Designing a minibinder against a Vagococcus GntR-type protein

Our target is an HTH gntR-type domain-containing protein from Vagococcus.

Target sequence: MRKKRVEERVYDYLKSQIDSGVIGENTKIIEADVAEALSISRSPVRGALKLLADEGYLKLAPYKGAVVESRQMTKTTYVEQLHVFELLLIQYLFQVESKGLELDYLKLAYALADLEKALKSKKGSKAKELQLIFFKELLVAQKNDYYKSLLVTILKALLKADFPELIEMRENSNLFYYHMKQMVKYLQEQKFPQGRREIRILVNSLTLAVIDQQELGATKKYEM

Starting binder: MRDPRMFRLALRRLATEYGDLDSPPDVDPDEAVAPLQAAFDRATTSAEAIAVVEDEYHTLVNPELKAEFRRRYRRILRIFGYDPDEVAKI

A model of the two together, with the target as the first chain:
Amino acid sequence: MRKKRVEERVYDYLKSQIDSGVIGENTKIIEADVAEALSISRSPVRGALKLLADEGYLKLAPYKGAVVESRQMTKTTYVEQLHVFELLLIQYLFQVESKGLELDYLKLAYALADLEKALKSKKGSKAKELQLIFFKELLVAQKNDYYKSLLVTILKALLKADFPELIEMRENSNLFYYHMKQMVKYLQEQKFPQGRREIRILVNSLTLAVIDQQELGATKKYEM
Amino acid sequence: MRDPRMFRLALRRLATEYGDLDSPPDVDPDEAVAPLQAAFDRATTSAEAIAVVEDEYHTLVNPELKAEFRRRYRRILRIFGYDPDEVAKI
């Protein structure tokens, strides 16, 4: 939208509020309230609401308003949450290493074996459940329950993402399984830097898949 | 995709991936990647991030990785609205 700087600012503001959850699903946005909050006229607000509706973030409603649509994660928020997931997981592994915390490698191996079976049987819903079970077992040494719950919450959100690029990747390569298996192997060998690298490679591959909209050549090779 | 923040992130992820792939197995991966991450942390504009990526290209040793890196870098430029023939030095 060329030369609609006020409307563009309103669009960015509302989109940010919707993306962050400050304006939740099924919440009514009233044109006049937004105009008052931003100290602007209603016209650019109406324009911004129409743009957001055209993009599927909300649905225009009678009487000068809109309702936020129930929505799946956007690519931007997926990439942002993936980054936070990486930071928290990497830091956890630094603590395991520096404090000499013990992981139960036998339980991790069983969780990976169950996951492998579900992936080979193409039981997608079961595979997502088993990924969470594996991850909760990995986090067993984390005594900060909020830290652990935050990581689990982010992983659940990431697993719900259904972008075509991710669906294709999941069907053609077992990227999560391969890198988690390699990571566990390195951790058991006390090679923590190599274990953390597996997480970085997984996150890089997922981020580029979502941004590049093309299958990464290297990730095609990770079939079981 | 005209988002400069996403553009710089894509360049960072690409350079980091190929730095990891080209790194010798006996080098600590955290130490090997740290200078590249610091360079991207300092790169606050798209032009600065492009410079960091192109510097990384010249440090890669494996010719197959260099060729693949160059192809994917130029594709990312196009995705984000740049003409690689005008912008890329590689």
């Amino acid at each position: 939208m060329r030369k609609k700087r006020v409307e563009e600012r309103v669009y960015d503001y509302l989109k940010s509020q919707i993306d962050s959850g400050v304006i939740g699903e099924n919440t009514k946005i009233i044109e006049a309230d937004v105009a008052e909050a931003l100290s602007i006229s209603r016209s650019p607000v109406r324009g911004a609401l129409k743009l957001l509706a055209d993009e599927g973030y909300l649905k225009l409603a009678p009487y000068k308003g809109a309702v936020v649509e129930s929505r799946q994660m956007t690519k931007t928020t997926y990439v942002e949450q993936l980054h936070v997931f990486e930071l928290l997981l990497i830091q956890y592994l630094f603590q395991v290493e520096s404090k000499g915390l013990e992981l139960d490698y036998l339980k991790l191996a069983y969780a990976l074996a169950d996951l492998e079976k579900a992936l080979k049987s193409k039981k997608g819903s079961k595979a997502k459940e088993l990924q969470l079970i594996f991850f909760k077992e990995l986090l067993v040494a984390q005594k900060n329950d909020y830290y652990k719950s935050l990581l689990v919450t982010i992983l659940k959100a990431l697993l719900k993402a259904d972008f075509p690029e991710l669906i294709e990747m999941r069907e053609n390569s077992n990227l999560f399984y391969y890198h988690m298996k390699q990571m566990v192997k390195y951790l058991q060998e006390q090679k923590f830097p190599q274990g953390r690298r597996e997480i970085r490679i997984l996150v890089n591959s997922l981020t580029l898949a979502v941004i590049d909209q093309q299958e990464l050549g290297a990730t095609k090779k990770y079939e079981m | 995709m005209r988002d400069p923040r996403m553009f710089r992130l894509a360049l960072r992820r690409l350079a980091t991936e190929y730095g990891d792939l080209d790194s010798p197995p006996d080098v600590d991966p955290d130490e090997a990647v740290a200078p590249l991450q610091a360079a991207f942390d300092r790169a606050t504009t798209s032009a600065e991030a492009i410079a960091v990526v192109e510097d990384e290209y010249h440090t890669l040793v494996n010719p197959e990785l260099k060729a693949e890196f160059r192809r994917r870098y130029r594709r990312i430029l196009r995705i984000f609205g740049y003409d690689p023939d005008e912008v890329a030095k590689i």

Every structure and every effect we discuss comes from comparing computed models, and none is measured.

1. We begin with three edits to the binder: A10W, R13L and R72D. In its first helix, Ala10 rests against the target's Ile211, while Arg13 forms a salt bridge with Glu86, hydrogen-bonds to Asn204 and lies along Thr207 and Leu208. Arg72, in the fourth helix, only grazes the target's Leu208 and Leu216. If these edits are made, binding is predicted to be far poorer. The design has no reliable placement on the target, so there are no new contacts to read. Tryptophan may crowd Ile211, leucine cannot keep the salt bridge, and aspartate reverses a charge, but we cannot apportion the blame. The starting binder remains the parent sequence, the one we edit and compare against.

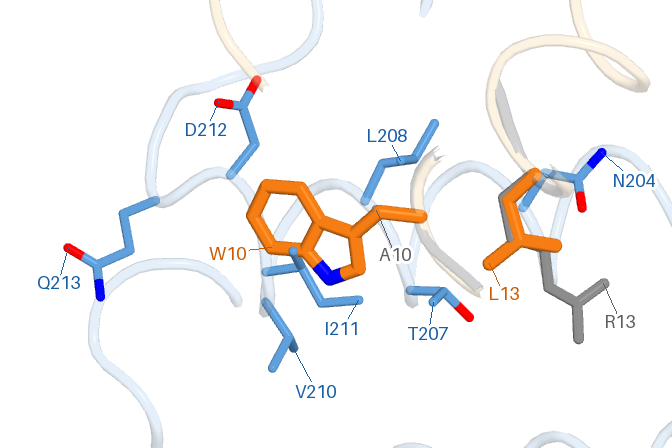
A10W and R13L, laid onto the earlier pose near the target's Asn204, Thr207, Leu208 and Ile211, with old side chains in gray, new ones in orange and target residues in blue. Each close-up shows one of several predicted models, with close polar atoms joined by dashes; the discussion ignores those that don't recur across predictions.

2. Next is L14Q, in the binder's first helix, where Leu14 just brushes the target's Leu208. According to the prediction, this edit makes the binder worse at holding the target, and we set it aside. No dependable pose emerges. A polar amide may suit a leucine neighbor poorly, or Leu14 may help hold the binder's own helices together.

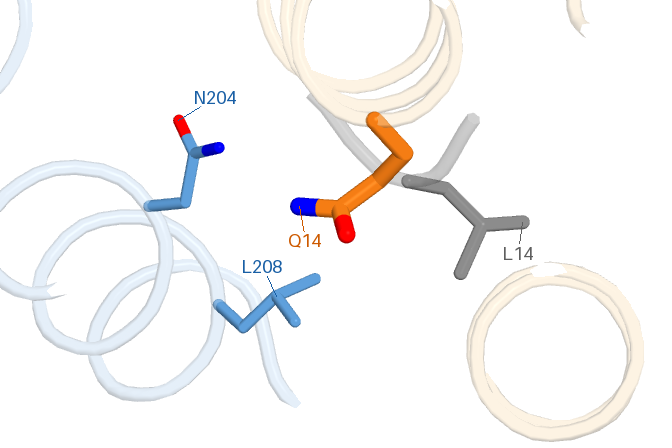
L14Q, with the target's Asn204 and Leu208.

3. Now it is A10D that is being evaluated, replacing the small methyl group that sits against the target's Ile211. The resulting design is expected to bind far more loosely than the parent sequence. Its position on the target is uncertain. The likely difficulty is that a carboxylate pressed against isoleucine gives up water and finds no polar partner in return. We keep Ala10.

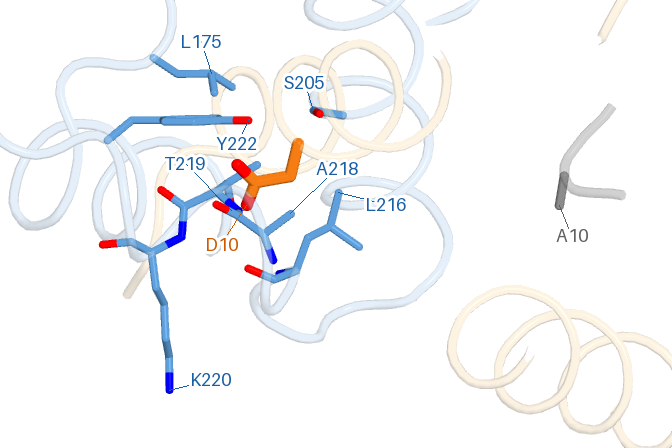
A10D, laid onto the earlier pose, with target residues including Ser205, Leu216, Ala218 and Tyr222.

4. M1L changes the binder's very first residue, which lies in a loop and has no lasting contact with the target. Set against the parent sequence, its predicted binding is judged far worse, and Met1 stays. The model cannot settle on a pose. The contacts do not explain so large an effect from so mild an edit.

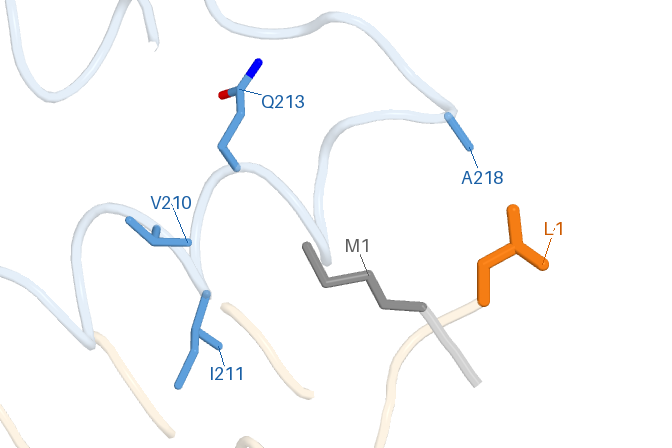
M1L, with the target's Val210, Ile211, Gln213 and Ala218.

5. Here we have D20E, V33Q and F80Y together. The binder's Asp20, in the first helix, leans on the target's Arg197 and forms a salt bridge with Arg200. Val33, in the second helix, lies against Arg200, and Phe80, in the fourth, against Ile211. Predicted affinity worsens, so the parent sequence stands. Glu20 keeps the aspartate's contacts, but Gln33 and Tyr80 hardly reach their partners. Elsewhere, the binder's Leu9 gains contact with Ile211, while Thr16 leaves Arg200 and Arg75 loses its salt bridge to Asp212. The more polar side chains at 33 and 80 may fit less snugly, although no edit is tested alone.

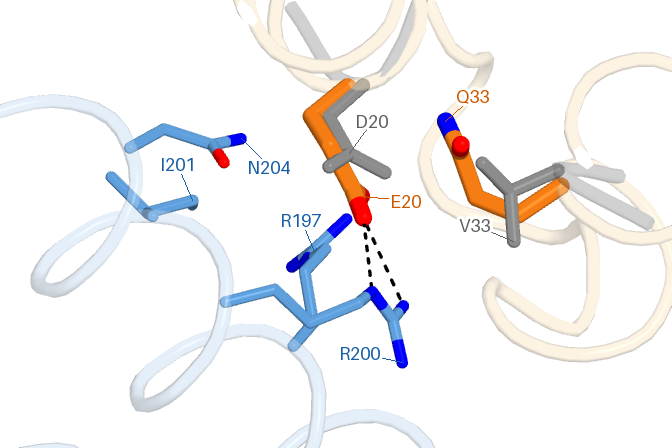
D20E and V33Q, with the target's Arg197, Arg200, Ile201 and Asn204.

6. We turn to Y82Q, in the loop after the binder's fourth helix, where the tyrosine makes no regular contact with the target. In the prediction, this design outperforms the parent sequence and takes its place. Gln82 makes no regular contact either, and the binder's Asp30 actually loses its salt bridge to the target's Arg200. The contacts leave the gain unexplained, and any benefit is presumably indirect.

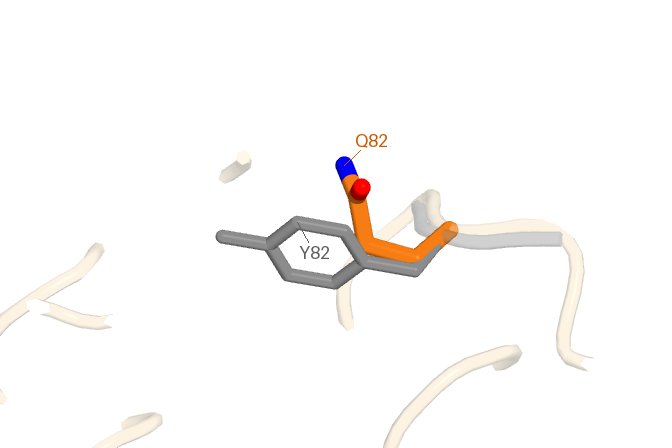
Y82Q, with the old binder laid onto the new pose and no target residue near enough to draw.

7. Now consider R13L by itself. In the current parent sequence, Arg13 pairs with the target's Glu86, hydrogen-bonds to His83 and Asn204, and stretches along Thr207 and Leu208. If this edit is made, binding is predicted to be far poorer, so the arginine stays. We get no trustworthy pose. Leucine offers a nonpolar surface, but it lacks the reach, charge and hydrogen-bond donors that probably anchor arginine here. This edit could be enough to account for the first design's result, though that does not clear the edits that accompanied it.

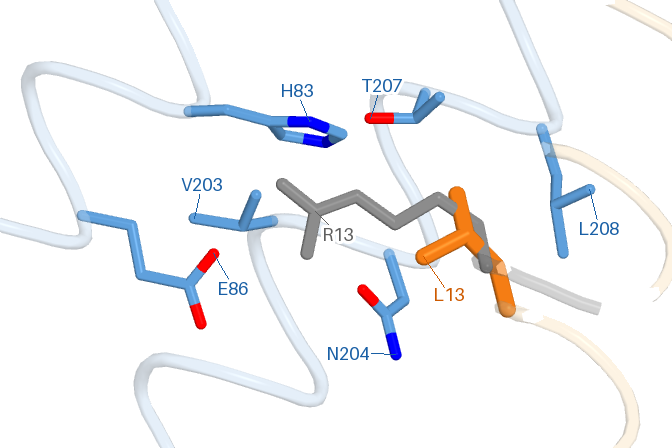
R13L, with the target's His83, Glu86, Asn204, Thr207 and Leu208.

8. A15G removes a methyl group from the binder's first helix, at a position with no steady partner on the target. According to the prediction, it makes the binder about as good at holding the target as before, and the parent sequence is unchanged. Gly15 also stays clear of the target. Elsewhere, the binder's Asp30 regains its salt bridge to Arg200 and Arg75 comes against Gln214, with no evident net benefit. Glycine usually costs a helix some stability, but it seems tolerated here.

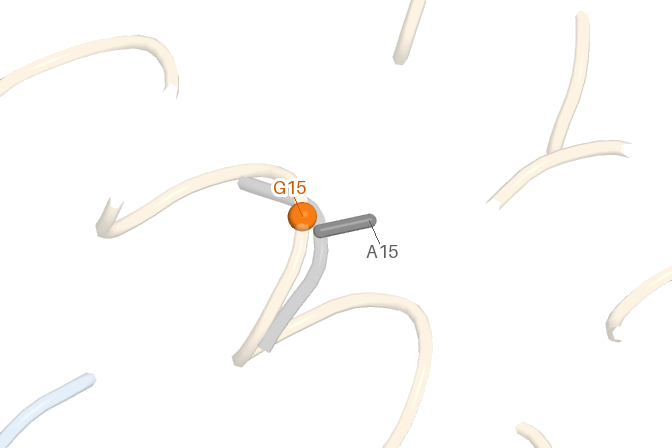
A15G, with no target residue near enough to draw.

9. This time it is A15G with S23V and D55A that is being evaluated. Ala15 is in the binder's first helix, Ser23 in the loop that follows and Asp55 in the third helix, and none touches the target consistently. The design is predicted to bind more tightly than the parent sequence, and all three edits are carried forward. Of the new residues, only Val23 reaches the target, skimming Arg197. Along the first helix, Thr16 now hydrogen-bonds to the target's Asn204, Glu17 hydrogen-bonds to Ser205, and Asp20 meets Ile201, while Thr16 and Val33 come away from Arg200. The helix may be seating itself more favorably. Since A15G alone makes little difference, the gain probably needs S23V, D55A or some combination of the edits.

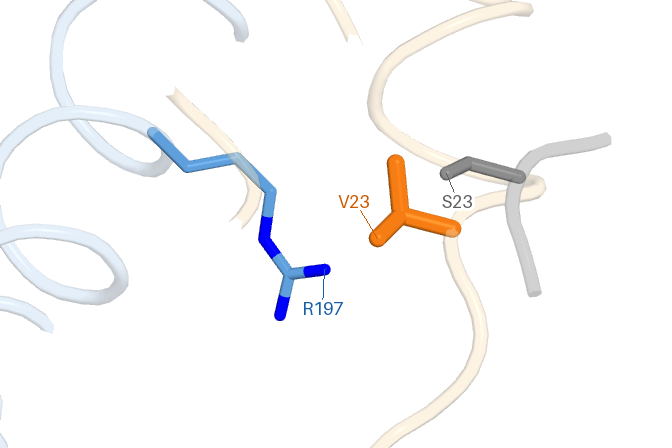
S23V, with the target's Arg197.

10. Next come R13F, P29K and R72H. The binder's Arg13 holds the target's Glu86 and Asn204 and lies along Thr207 and Leu208. Pro29, early in the second helix, nestles against Pro193, Gln194 and Arg197, and Arg72 now has a salt bridge to Asp212. Compared with the parent sequence, predicted binding is judged far worse, and we keep none of the edits. No convincing pose is found. Phenylalanine cannot pair with glutamate, lysine brings positive charge toward Arg197, and histidine is short and mostly neutral. Any of these could contribute.

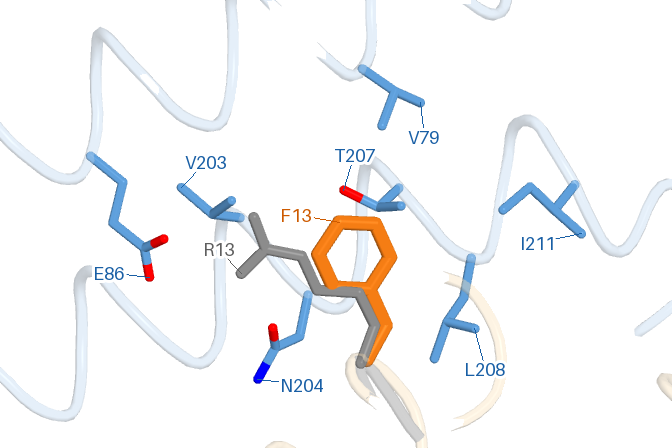
R13F, laid onto the earlier pose, with target residues including Glu86, Asn204, Thr207 and Leu208.

11. T16V swaps a hydroxyl for a methyl in the binder's first helix, where Thr16 hydrogen-bonds to the target's Asn204. Predicted affinity falls sharply, and the threonine stays. The model gives no secure placement. Valine is almost the same shape, so the likely issue is polarity: a methyl beside the asparagine's amide may be less welcome than a hydroxyl.

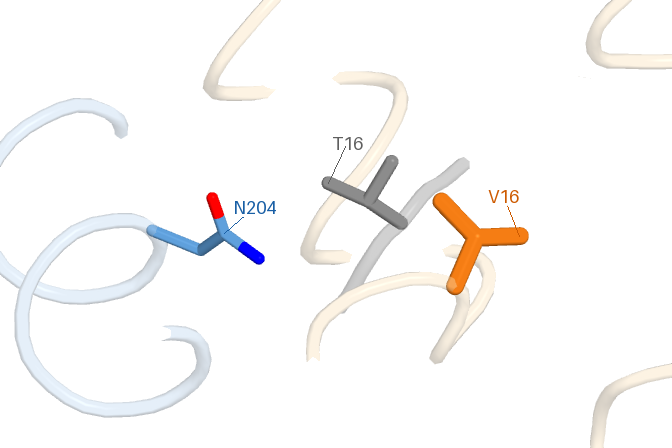
T16V, laid onto the earlier pose, with the target's Asn204.

12. With R75Y we move to the binder's fourth helix, where Arg75 lies against the target's Asp212 and Gln214 and forms a salt bridge with the aspartate. In the prediction, this design underperforms the parent sequence and is dropped. Tyr75 still touches the same residues, but the salt bridge is gone. That suggests this spot rewards positive charge beyond simply filling the space.

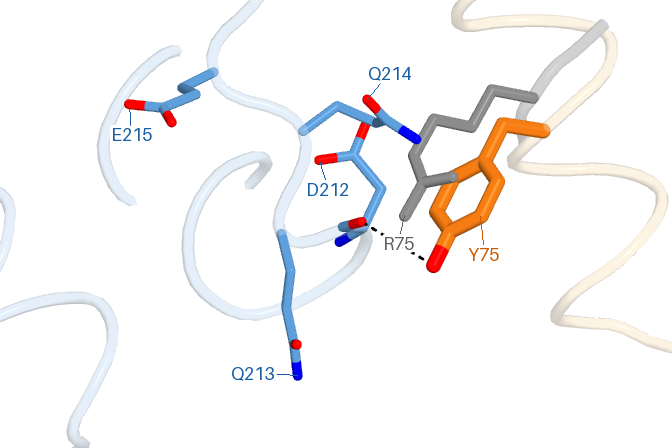
R75Y, with the target's Asp212, Gln213, Gln214 and Glu215.

13. R13N puts a short, neutral amide in place of the arginine that joins the binder's first helix to the target's Glu86, Asn204, Thr207 and Leu208. If this edit is made, binding is predicted to be far poorer, and again we keep Arg13. The binder shifts, and Asn13 makes only glancing contact with Val203, Asn204 and Thr207. The binder's Thr16 loses its hydrogen bond to Asn204, Leu21 leaves Ile201, and Arg75 leaves Gln214. Taken with the leucine result, this suggests that neither polarity nor a greasy surface is enough, and that the position needs length and positive charge.

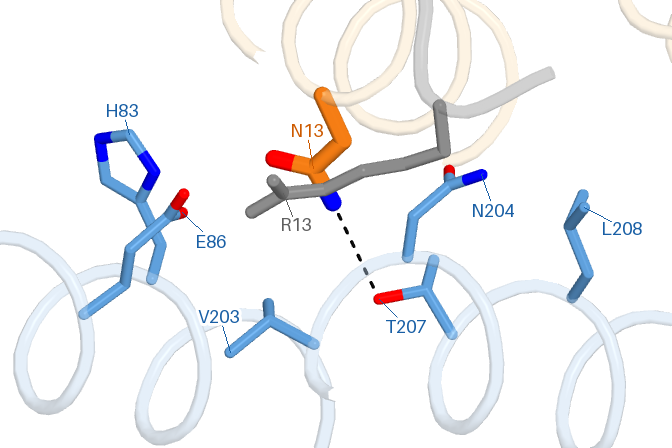
R13N, with the target's His83, Glu86, Val203, Asn204, Thr207 and Leu208.

14. P29T replaces the binder's proline that fits against the target's Pro193, Gln194 and Arg197. According to the prediction, it makes the binder much worse at holding the target, so Pro29 stays. Thr29 keeps contact with Arg197 and adds a hydrogen bond to Arg200, and the binder's Pro25 gains a backbone hydrogen bond to Gln194. But residue 29 no longer sits against Pro193 or Gln194, Glu17 loses Ser205, and Asp20 and Leu21 both leave Ile201. Proline's compact, rigid ring probably sets the register for this end of the binder, and the new hydrogen bonds apparently do not compensate.

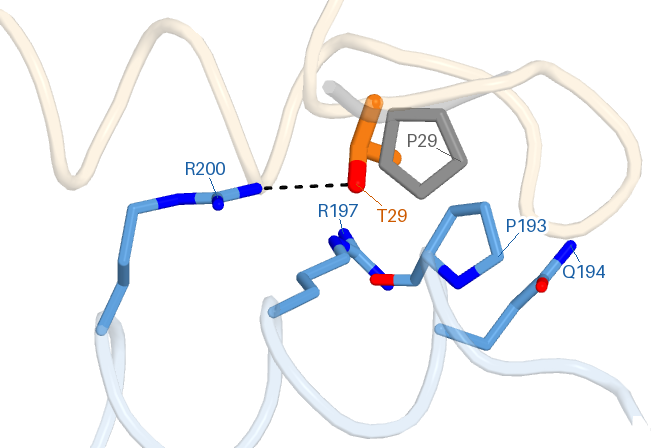
P29T, with the target's Pro193, Gln194, Arg197 and Arg200.

15. Now it is E17L that is being evaluated. Glu17, in the binder's first helix, rests on the target's Asn204 and hydrogen-bonds to Ser205. The resulting design is predicted to bind far more tightly, and it becomes the parent sequence. Leu17 gives up the hydrogen bond and settles against Ile201, Asn204 and Leu208. It probably covers a hydrophobic patch where glutamate's charge is costly to bury. The binder's Thr16 also trades its hydrogen bond to Asn204 for plain packing, so that bond seems dispensable here and may not fully explain the T16V result.

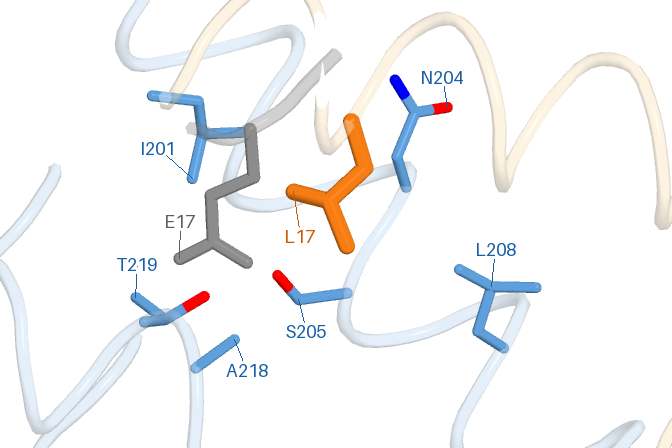
E17L, with target residues including Ile201, Asn204, Ser205 and Leu208.

The best design overall carries A15G, E17L, S23V, D55A and Y82Q. It is predicted to bind far better than the starting binder, and its interface is modelled with confidence.

Final binder: MRDPRMFRLALRRLGTLYGDLDVPPDVDPDEAVAPLQAAFDRATTSAEAIAVVEAEYHTLVNPELKAEFRRRYRRILRIFGQDPDEVAKI

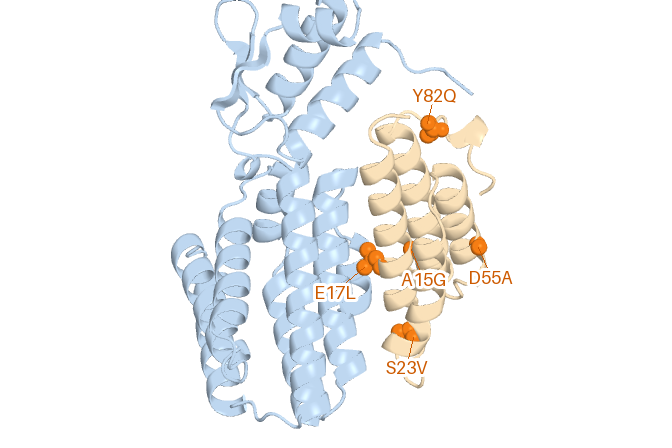
The whole final complex, with the target in pale blue, the binder in pale orange and side chains that differ from the start as orange spheres.

So what does this target want? The predictions favor a binder whose first helix lies along the target's helix from Arg197 to Ile211. Arg13 appears to be the anchor, long and positive enough to reach Glu86 while hydrogen-bonding to His83 and Asn204. Around it, they favor nonpolar side chains: Ala10 against Ile211, Leu14 against Leu208 and, most clearly, Leu17 between Ile201 and Leu208. Threonine is preferred to valine at binder position 16, and Pro29 suits the surface by the target's Pro193.

At the edges, the models pair opposite charges, though most of these pairs are not tested singly. The binder's Asp20 and Asp30 meet the target's Arg200, and Arg5 meets Glu80. Arg72 and Arg75 attend Asp212, the first by a salt bridge and the second, in the final design, through the target's backbone.

The predictions disfavor shortening or neutralizing Arg13, putting charged or polar groups at positions 10 and 14, and giving up Pro29 or Arg75. They also disfavor trading good packing for an extra hydrogen bond. Edits away from the interface, such as M1L and Y82Q, move predicted binding in either direction for no visible reason, so those are the lessons to hold most lightly.